User: The target is the UPF0282 protein Pars_1056 from Pyrobaculum arsenaticum: MEILPVGEESLGVRSMCLYVETRDVRILFDAGVSLAPRRFGLPPHPRELERARSVRGEIVRLAQQADIITVSHYHRDHFTPWYPSVYMATDGETYKKVYGGKKVLMKSPADLNWSQRRRHYGLAKALQEAGAKAVYADGGEWRIGGTVIRASPPLWHGPAGSKTGRVIAFAVSDGEERLVFVPDVEGPVEPEPVAFLEEVKPTVVVVGGPPTYLGWELERALQRLTEIIDIGPHTLVLAHHLLRDLAWREKIEAVLQRAEKRGVRVATYAGLLGRKDELLEAMRRDLYAAEPAAAQPAEEGIDEGD

The starting nanobody, numbered sequentially along its chain, is: QVQLVESGGALVQPGGSLRLSCAASGFTFSEYTMRWYRQAPGKEREWVAGISRGGSYTSYEDSVKGRFTISRDDARNTVYLQMNSLKPEDTAVYYCAAYYYDESGTYYDYWGQGTQVTVSS

The two are predicted to dock like this:
């Protein structure tokens, strides 16, 4: 099993895009990238815009090689939109290059809020126009040669009852490695993501960590991360929300110490690539302070519901 | 009272090297991003280089990239500009500046008085 990180906050953008290849199948998880329209009262810096375009280029290239593309849920950093966007680095044709002729495993539209329902409807129509073969994947299983793909039932995006809704996780087994991709569970906080992991007994876990930058309760998330470490993967990838905070390592120090004691490697996407973390959103004030602001393209007249 | 004092400006031959220093006082230096600017006679002041808090991010104007290096020593409250392969067009008064962005995106800046760099044969 080959694992190629594509986009994440440690690579300078909002994303969890991951490319996984077995001898039987090539999977691109969550082909999305975005930038926070406002952080610290500031729009994206030119360096963030450049990085989003670079990551979008890699997403397009790898999507063309992929057999299967996933959509774990309907947040803009987890899929490619059908419309042009400066902050998602798309034109009106990008979605055809990503999804054209592909099998797409996507979360069912059950229990979506109004905004996510509109995004689901738009994406489903765009996938049909692109000639993609979309399937609602919740709780499903697919065997491709010696590779097995499983989708979880819906899991909470953070605490139960959160307006952020639900996501699906994906497990991939090739007989030697068992990777589980667990996006946007924000820790996790709820027990159900851990129960799914315990059932799979993964060798590699890729999990959306807690949003430490928001000042939310961490105790439950730290407990869940400890439980994941105790399952005994050789590698735990802590991704996404926690990497929007420059102080993330300090805030989860107890988890990092337990992982070291248990011989579990903890990494970011940048760490898997042998690179330093580049937390550009968390550094936005520092980027603006270090070099003069230039005129920037902006997404005027575009709201989250588009 | 905030003070930024530049030093190290000199007359130097083309191809030579020079190191500028800027000593800061009256504020918590480690919380500020530092920049170098320059102003040639009859021209507008232009940005040259910047360094973030903690030194993790540096940025340079295109004409100095690869020749100039910005650094900081927070223990000495000092920012430096190492200038190599100097050219006559680098002749200017060099200023250091301190920048701070608050949580709302409003910025505040402080400026030094400058130090003269002259590059001529």
């Amino acid at each position: 099993m080959e694992i190629l990180p594509v986009g994440e906050e440690s690579l300078g953008v909002r994303s969890m895009c991951l490319y996984v290849e077995t001898r039987d199948v090539r999977i691109l998880f969550d082909a999305g990238v975005s930038l926070a329209p406002r952080r610290f009262g500031l729009p994206p810096h030119p360096r963030e815009l450049e990085r989003a375009r670079s990551v979008r280029g890699e997403i397009v290239r790898l999507a063309q090689q992929a057999d299967i593309i996933t959509v774990s849920h309907y947040h803009r950093d987890h899929f490619t939109p059908w419309y042009p966007s400066v902050y998602m680095a798309t034109d009106g044709e990008t979605y055809k290059k990503v999804y054209g002729g592909k099998k797409v495993l996507m979360k069912s539209p059950a229990d979506l809020n109004w905004s996510q329902r509109r995004r689901h409807y738009g994406l489903a129509k765009a996938l049909q126009e692109a000639g993609a073969k979309a399937v609602y994947a919740d709780g499903g299983e697919w065997r491709i040669g010696g590779t097995v793909i499983r989708a979880s039932p819906p899991l909470w995006h953070g605490p139960a009852g959160s307006k952020t809704g639900r996501v699906i996780a994906f497990a991939v087994s090739d007989g030697e490695e068992r990777l589980v991709f667990v996006p946007d569970v924000e820790g996790p906080v709820e027990p159900e993501p851990v129960a799914f992991l315990e059932e799979v007994k993964p060798t590699v876990v890729v999990v959306g960590g807690p949003p430490t930058y928001l000042g939310w309760e961490l105790e439950r998330a730290l407990q869940r991360l400890t439980e994941i470490i105790d399952i005994g993967p050789h590698t735990l990838v802590l991704a996404h929300h926690l990497l929007r905070d420059l102080a993330w390592r300090e805030k989860i120090e107890a988890v990092l110490q337990r992982a070291e004691k248990r011989g579990v490697r903890v990494a970011t996407y940048a760490g898997l690539l042998g690179r330093k973390d580049e937390l550009l959103e968390a550094m936005r004030r520092d980027l603006y302070a270090a070099e003069p602001a230039a005129a920037q393209p902006a997404e005027e007249g575009i709201d989250e519901g588009d | 009272q905030v003070q930024l004092v530049e030093s190290g400006g000199a007359l130097v031959q083309p191809g030579g090297s020079l190191r500028l220093s800027c000593a800061a006082s009256g504020f918590t230096f480690s919380e500020y991003t530092m920049r170098w600017y320059r102003q040639a006679p009859g021209k507008e002041r232009e940005w040259v280089a910047g360094i973030s808090r903690g030194g993790s991010y540096t940025s340079y104007e295109d004409s100095v990239k690869g020749r100039f290096t910005i650094s900081r020593d927070d223990a000495r409250n000092t920012v430096y500009l190492q200038m190599n392969s100097l050219k006559p067009e680098d002749t200017a008064v060099y200023y250091c500046a301190a920048y701070y962005y608050d949580e709302s995106g409003t910025y505040y800046d402080y400026w030094g008085q400058g130090t003269q760099v002259t590059v001529s044969s």

Model: All structures and binding outcomes here are computed predictions, not measurements.

User: Binder D102 grazes target F40 and R285. Is the D102Y variant expected to keep, gain or lose binding?

Model: It is likely to lose binding, so the starting design stays. The variant has no reliable pose, which leaves the cause unclear, though an acid may suit the neighborhood of target R285 better than a bulky ring.

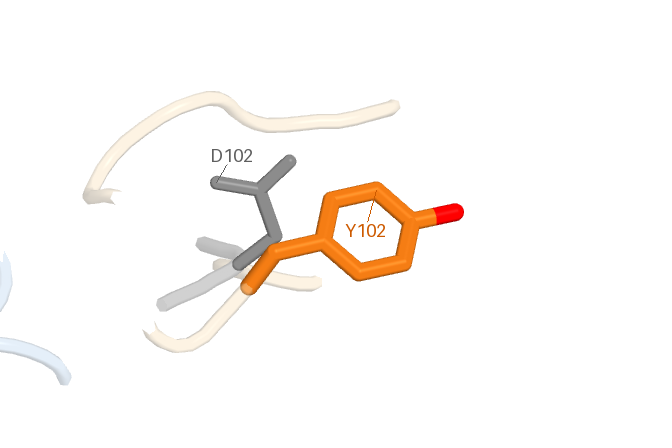
D102Y is shown with the old side chain gray and the new one orange; target residues, blue when drawn, are too distant here. Each close-up shows one of several predicted models, with close polar atoms joined by dashes; the description keeps to bonds found in a majority of the models.

User: Binder T58 makes no stable target contact. Is predicted binding gained or reduced with T58K?

Model: Neither; it is about the same, and the mutation is not kept. Lysine also leaves the target alone, probably explaining why its charge matters little.

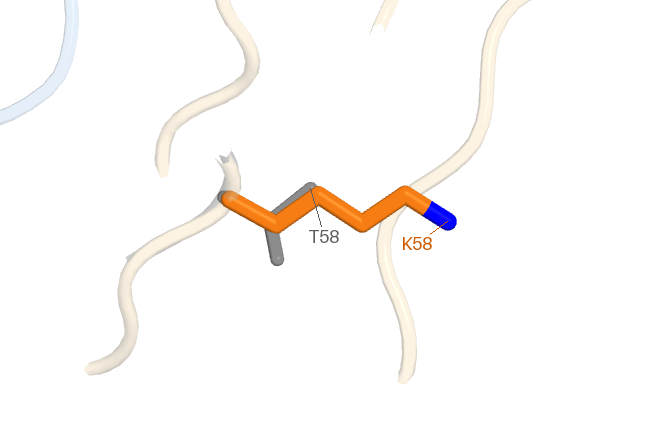
T58K is shown with no target residue close enough to draw.

User: Binder T33 rests against target A289 and A290, while binder Y100 has no lasting contact. What would you expect T33A with Y100W to do to binding strength?

Model: Probably strengthen it greatly, making this the best design so far. A33 packs against the same alanines, and W100 finds no steady partner. Binder Y57 loses its packing with target M283, and binder E103 its salt bridge to target R285. A smaller residue at 33 may fit the target helix better, but neither mutation is tested alone.

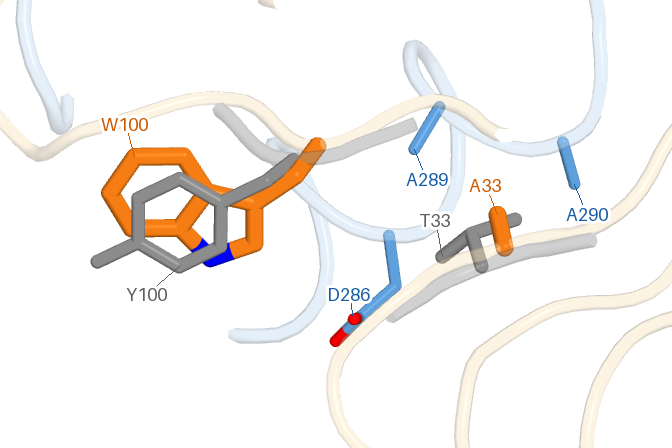
T33A and Y100W are shown with target D286, A289 and A290.

User: Binder S56 brushes target M283, and binder G105 shares a backbone hydrogen bond with target F40. Should S56Y with G105W keep, gain or lose binding?

Model: It is likely to lose a great deal, so both are dropped. Y56 still only brushes M283. W105 packs against target L42, P43, Y288 and Q296 and hydrogen bonds to Q296, while binder S104 takes over the F40 bond and engages target G41. However, binder A33, Y99 and Y101 lose their packing with target A290, A289 and L42, respectively. The large ring may win its contacts by displacing better ones, though S56Y could contribute.

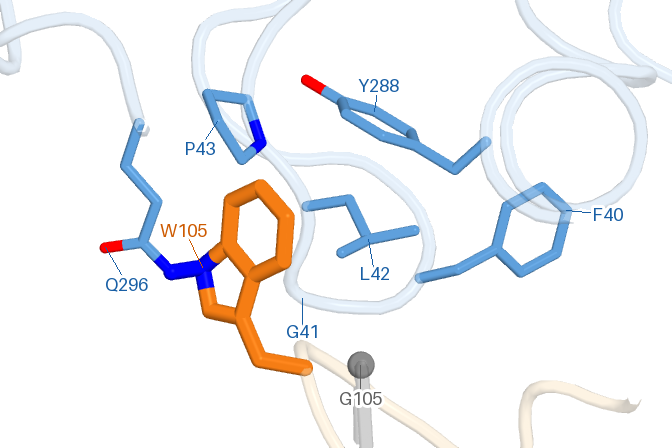
G105W is shown with target F40, G41, L42, P43, Y288 and Q296.

User: Binder Y108 has no steady partner on the target. Is modelled binding gained or reduced with Y108F?

Model: Slightly reduced, so Y108 stays. F108 has no partner either, and the contacts do not explain the cost of removing the hydroxyl.

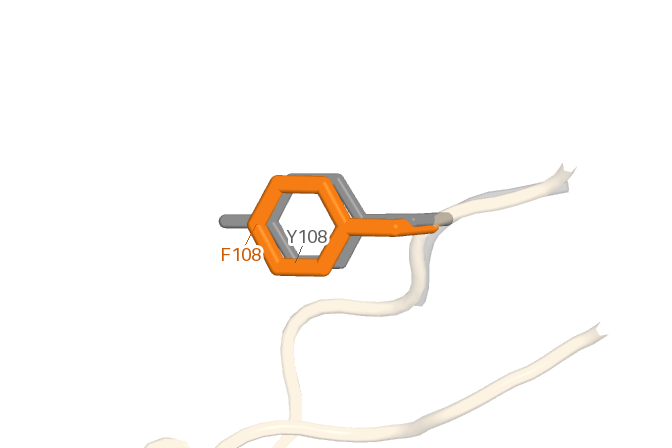
Y108F is shown with no target residue in drawing range.

User: Binder K65 lies near the like-charged target R47, and binder W100 makes no stable contact. What would you expect from K65R with W100Y?

Model: Probably stronger binding. The best design so far now differs from the start by T33A and K65R. R65 has no steady contact, and the restored Y100 grazes target R285. Less repulsion from R47 may help, although arginine is also positive and the two mutations' effects cannot be separated.

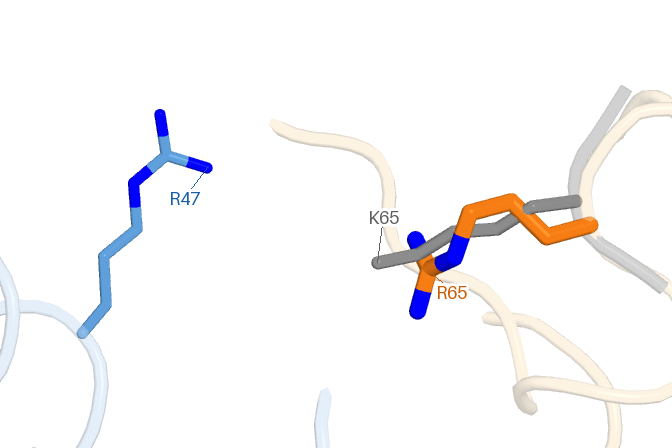
K65R is shown with target R47.

User: Binder A33 sits against target A289 and A290, binder G54 has no lasting contact, and binder S56 skims target M283. Is a variant with A33G, G54S and S56T expected to keep, gain or lose binding?

Model: It is likely to lose binding, and none is carried forward. The nanobody adopts a different pose in which none of the new residues steadily touches the target. Adding and removing glycines may alter the loops' preferred shapes.

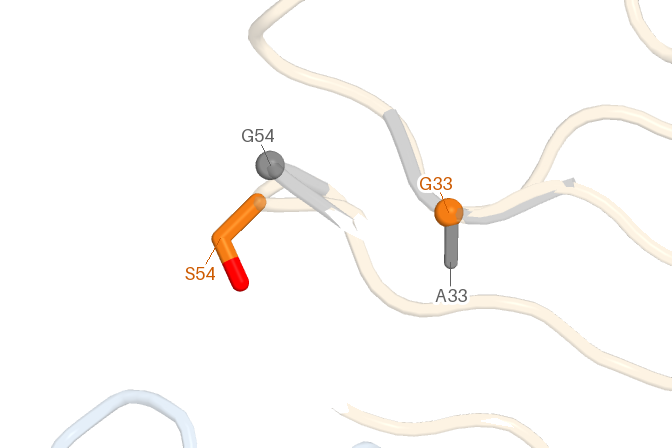
A33G and G54S are shown with the old binder laid onto the new pose and no target residue near enough to draw.

User: Binder G55 has no stable contact, and binder S56 lightly touches target M283. Is predicted binding gained or reduced with G55D and S56T?

Model: Neither; it is essentially unchanged, and the best design so far stands. D55 finds no partner and T56 keeps the light touch, so both positions seem peripheral.

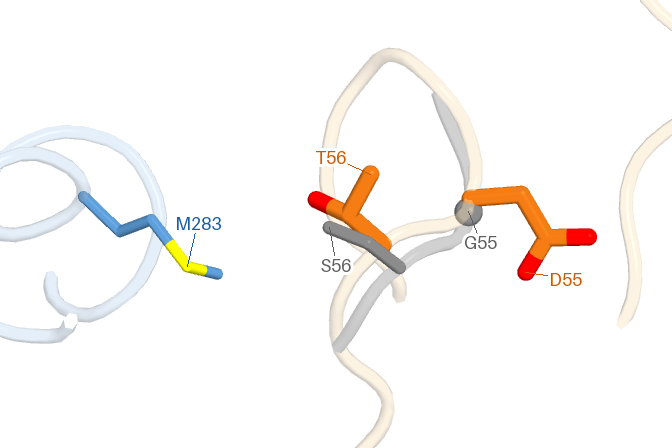
S56T and G55D are shown with target M283.

User: Binder E31 also lacks a steady contact. What would you expect E31D to do to binding, paired with S56T beside target M283?

Model: Probably nothing much, and neither is kept. D31 retains the charge without engaging the target, and T56 again skims M283, so these conservative changes appear to leave the interface alone.

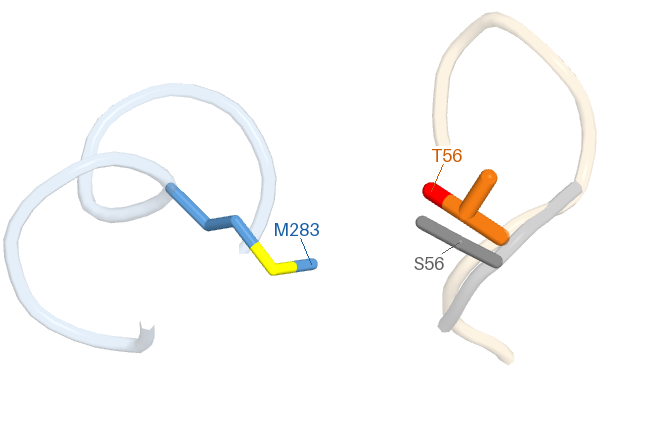
S56T is shown with target M283.

User: Binder S104 grazes target F40 and G41, while binder A33 and S56 still meet the target's alanine pair and M283, respectively. Should A33G, S56T and S104T together keep, gain or lose binding?

Model: They are likely to lose it heavily, so all are dropped. No dependable pose emerges from which to read contacts. Since S56T seems tolerated elsewhere, suspicion falls on A33G, S104T or their combination.

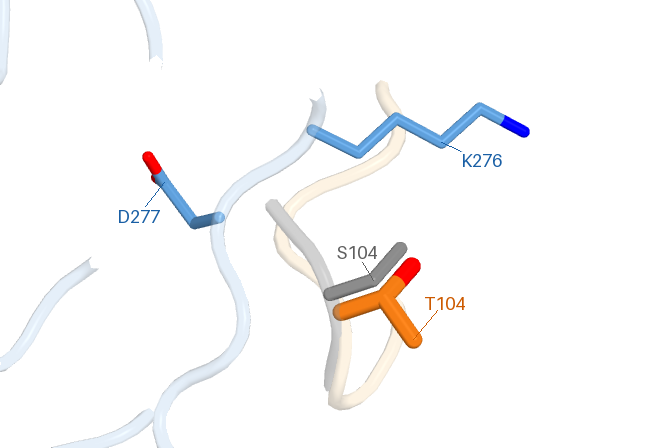
S104T is shown with target K276 and D277, with the old binder laid onto the new pose.

User: Binder A33 packs against target A289 and A290, while framework residues D62 and R65 make no stable contact. Is computed binding gained or reduced with A33G, D62K and R65K?

Model: Slightly gained, and this becomes the best design so far. G33 only brushes A289, K62 and K65 have no steady partners, and binder S52 now packs against target D286. Removing the methyl group may let the helix settle toward CDR2, but the credit cannot be assigned. Glycine at 33 is evidently not always harmful.

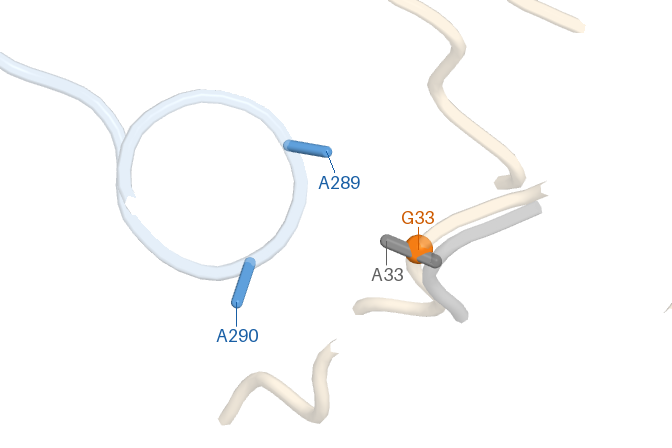
A33G is shown with target A289 and A290.

User: Binder S56 still skims target M283, and binder K62 and K65 remain unpartnered. What would you expect S56T, K62D and K65R to do to binding?

Model: Probably little, so the best design so far stays. T56 skims M283, D62 and R65 make no lasting contact, and binder R53 loses its packing against target D286.

The earlier variants containing G54S and S104T each differ from this one by that mutation alone, which implicates both in their predicted losses. Position 54 may need glycine's backbone freedom, and a branched side chain at 104 may distort CDR3.

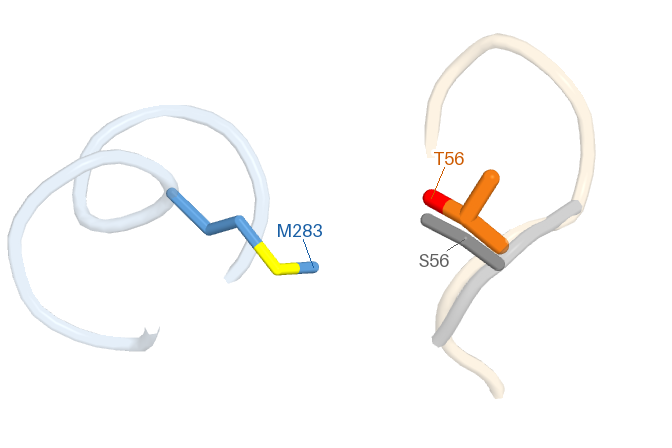
S56T is shown beside target M283.

User: Binder R53 packs against and forms a salt bridge with target D286, close to the positive R285. Binder D102 and E103 graze target F40 and R285, and E103 also target G41. Is a variant with R53Y, D102Q and E103Y expected to keep, gain or lose binding?

Model: It is likely to lose a great deal and is set aside. Y53 lies against target D286 and A289 without the salt bridge, Q102 grazes F40, and Y103 packs against and hydrogen bonds to R285. Binder R35 and S59 gain contacts with target E291 and R47, respectively, and binder Y57 shifts its packing from target R47 to M283. Binder Y99 and Y101 lose their packing with target A289 and Y288. Lost charge pairing and looser CDR3 packing plausibly outweigh the gains, though no single mutation can be blamed.

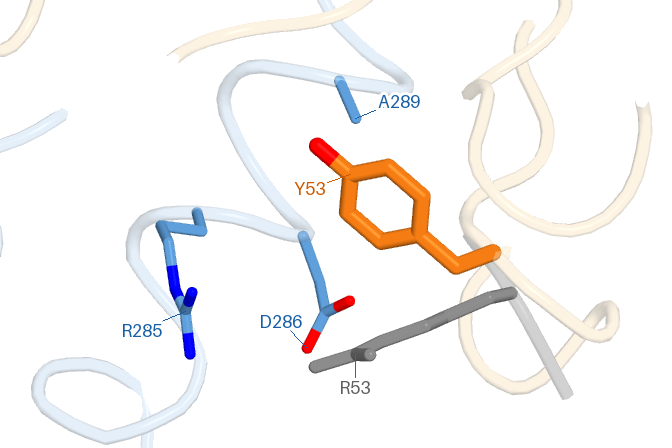
R53Y is shown with target R285, D286 and A289.

User: Binder G50 just reaches target A290, and binder E103 brushes target F40, G41 and R285. Is predicted binding gained or reduced with G50M and E103A?

Model: Greatly reduced, so neither is kept. There is no trustworthy pose to explain it. Methionine may crowd the helix at A290, and alanine removes a negative charge near R285; either could matter.

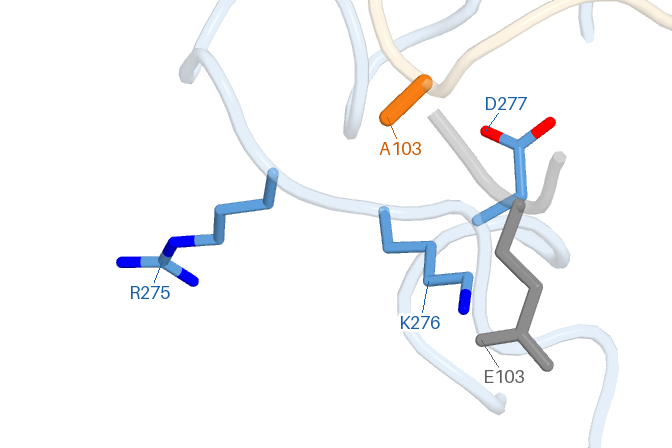
E103A is shown with target R275, K276 and D277, with the old binder laid onto the new pose.

User: Which design is best overall, and what does this target want from a binder?

Model: The best differs from the start by T33G and D62K and is predicted to bind far better, with a confidently modelled interface: QVQLVESGGALVQPGGSLRLSCAASGFTFSEYGMRWYRQAPGKEREWVAGISRGGSYTSYEKSVKGRFTISRDDARNTVYLQMNSLKPEDTAVYYCAAYYYDESGTYYDYWGQGTQVTVSS

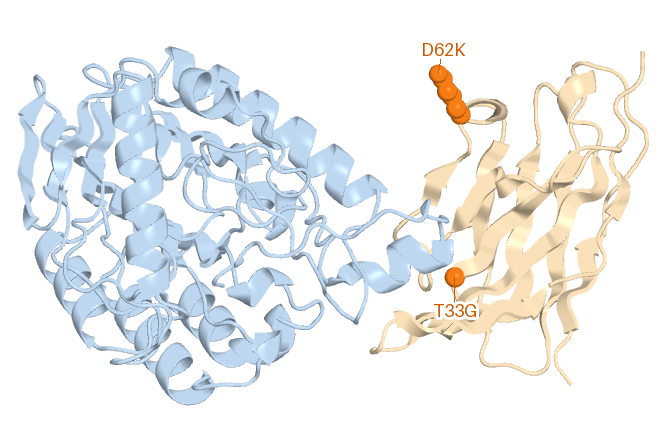
The final complex is shown with the target pale blue, the binder pale orange and the changes from the start, T33G and D62K, as orange spheres.

The predictions favor a binder that grips the target helix from R285 to A290 and the loop after it. Binder R35 and W47 donate hydrogen bonds to the helix backbone and pack against target P292. The hydroxyl-bearing binder Y57 and S59 bond to target E291, with Y57 also engaging target R47. Binder R53 supplies a positive partner for target D286, with binder S52 alongside. In CDR3, aromatic Y99 and Y101 cover target A289, Y101 also reaches target L42, R285 and Y288, and G105 bonds to the backbone of target F40. Most of these positions are never mutated here, so their preferences are inferred from contacts.

The favored designs have alanine or glycine at binder position 33, facing the target's alanines, while the changes tried at 31, 55 and 58, and S56T, appear tolerated. The predictions argue against G54S, S104T, D102Y and, mildly, Y108F. On the weaker evidence of combined mutations, they also discourage bulk at 50, 56 or 105 and removing the charges at 53 and 103.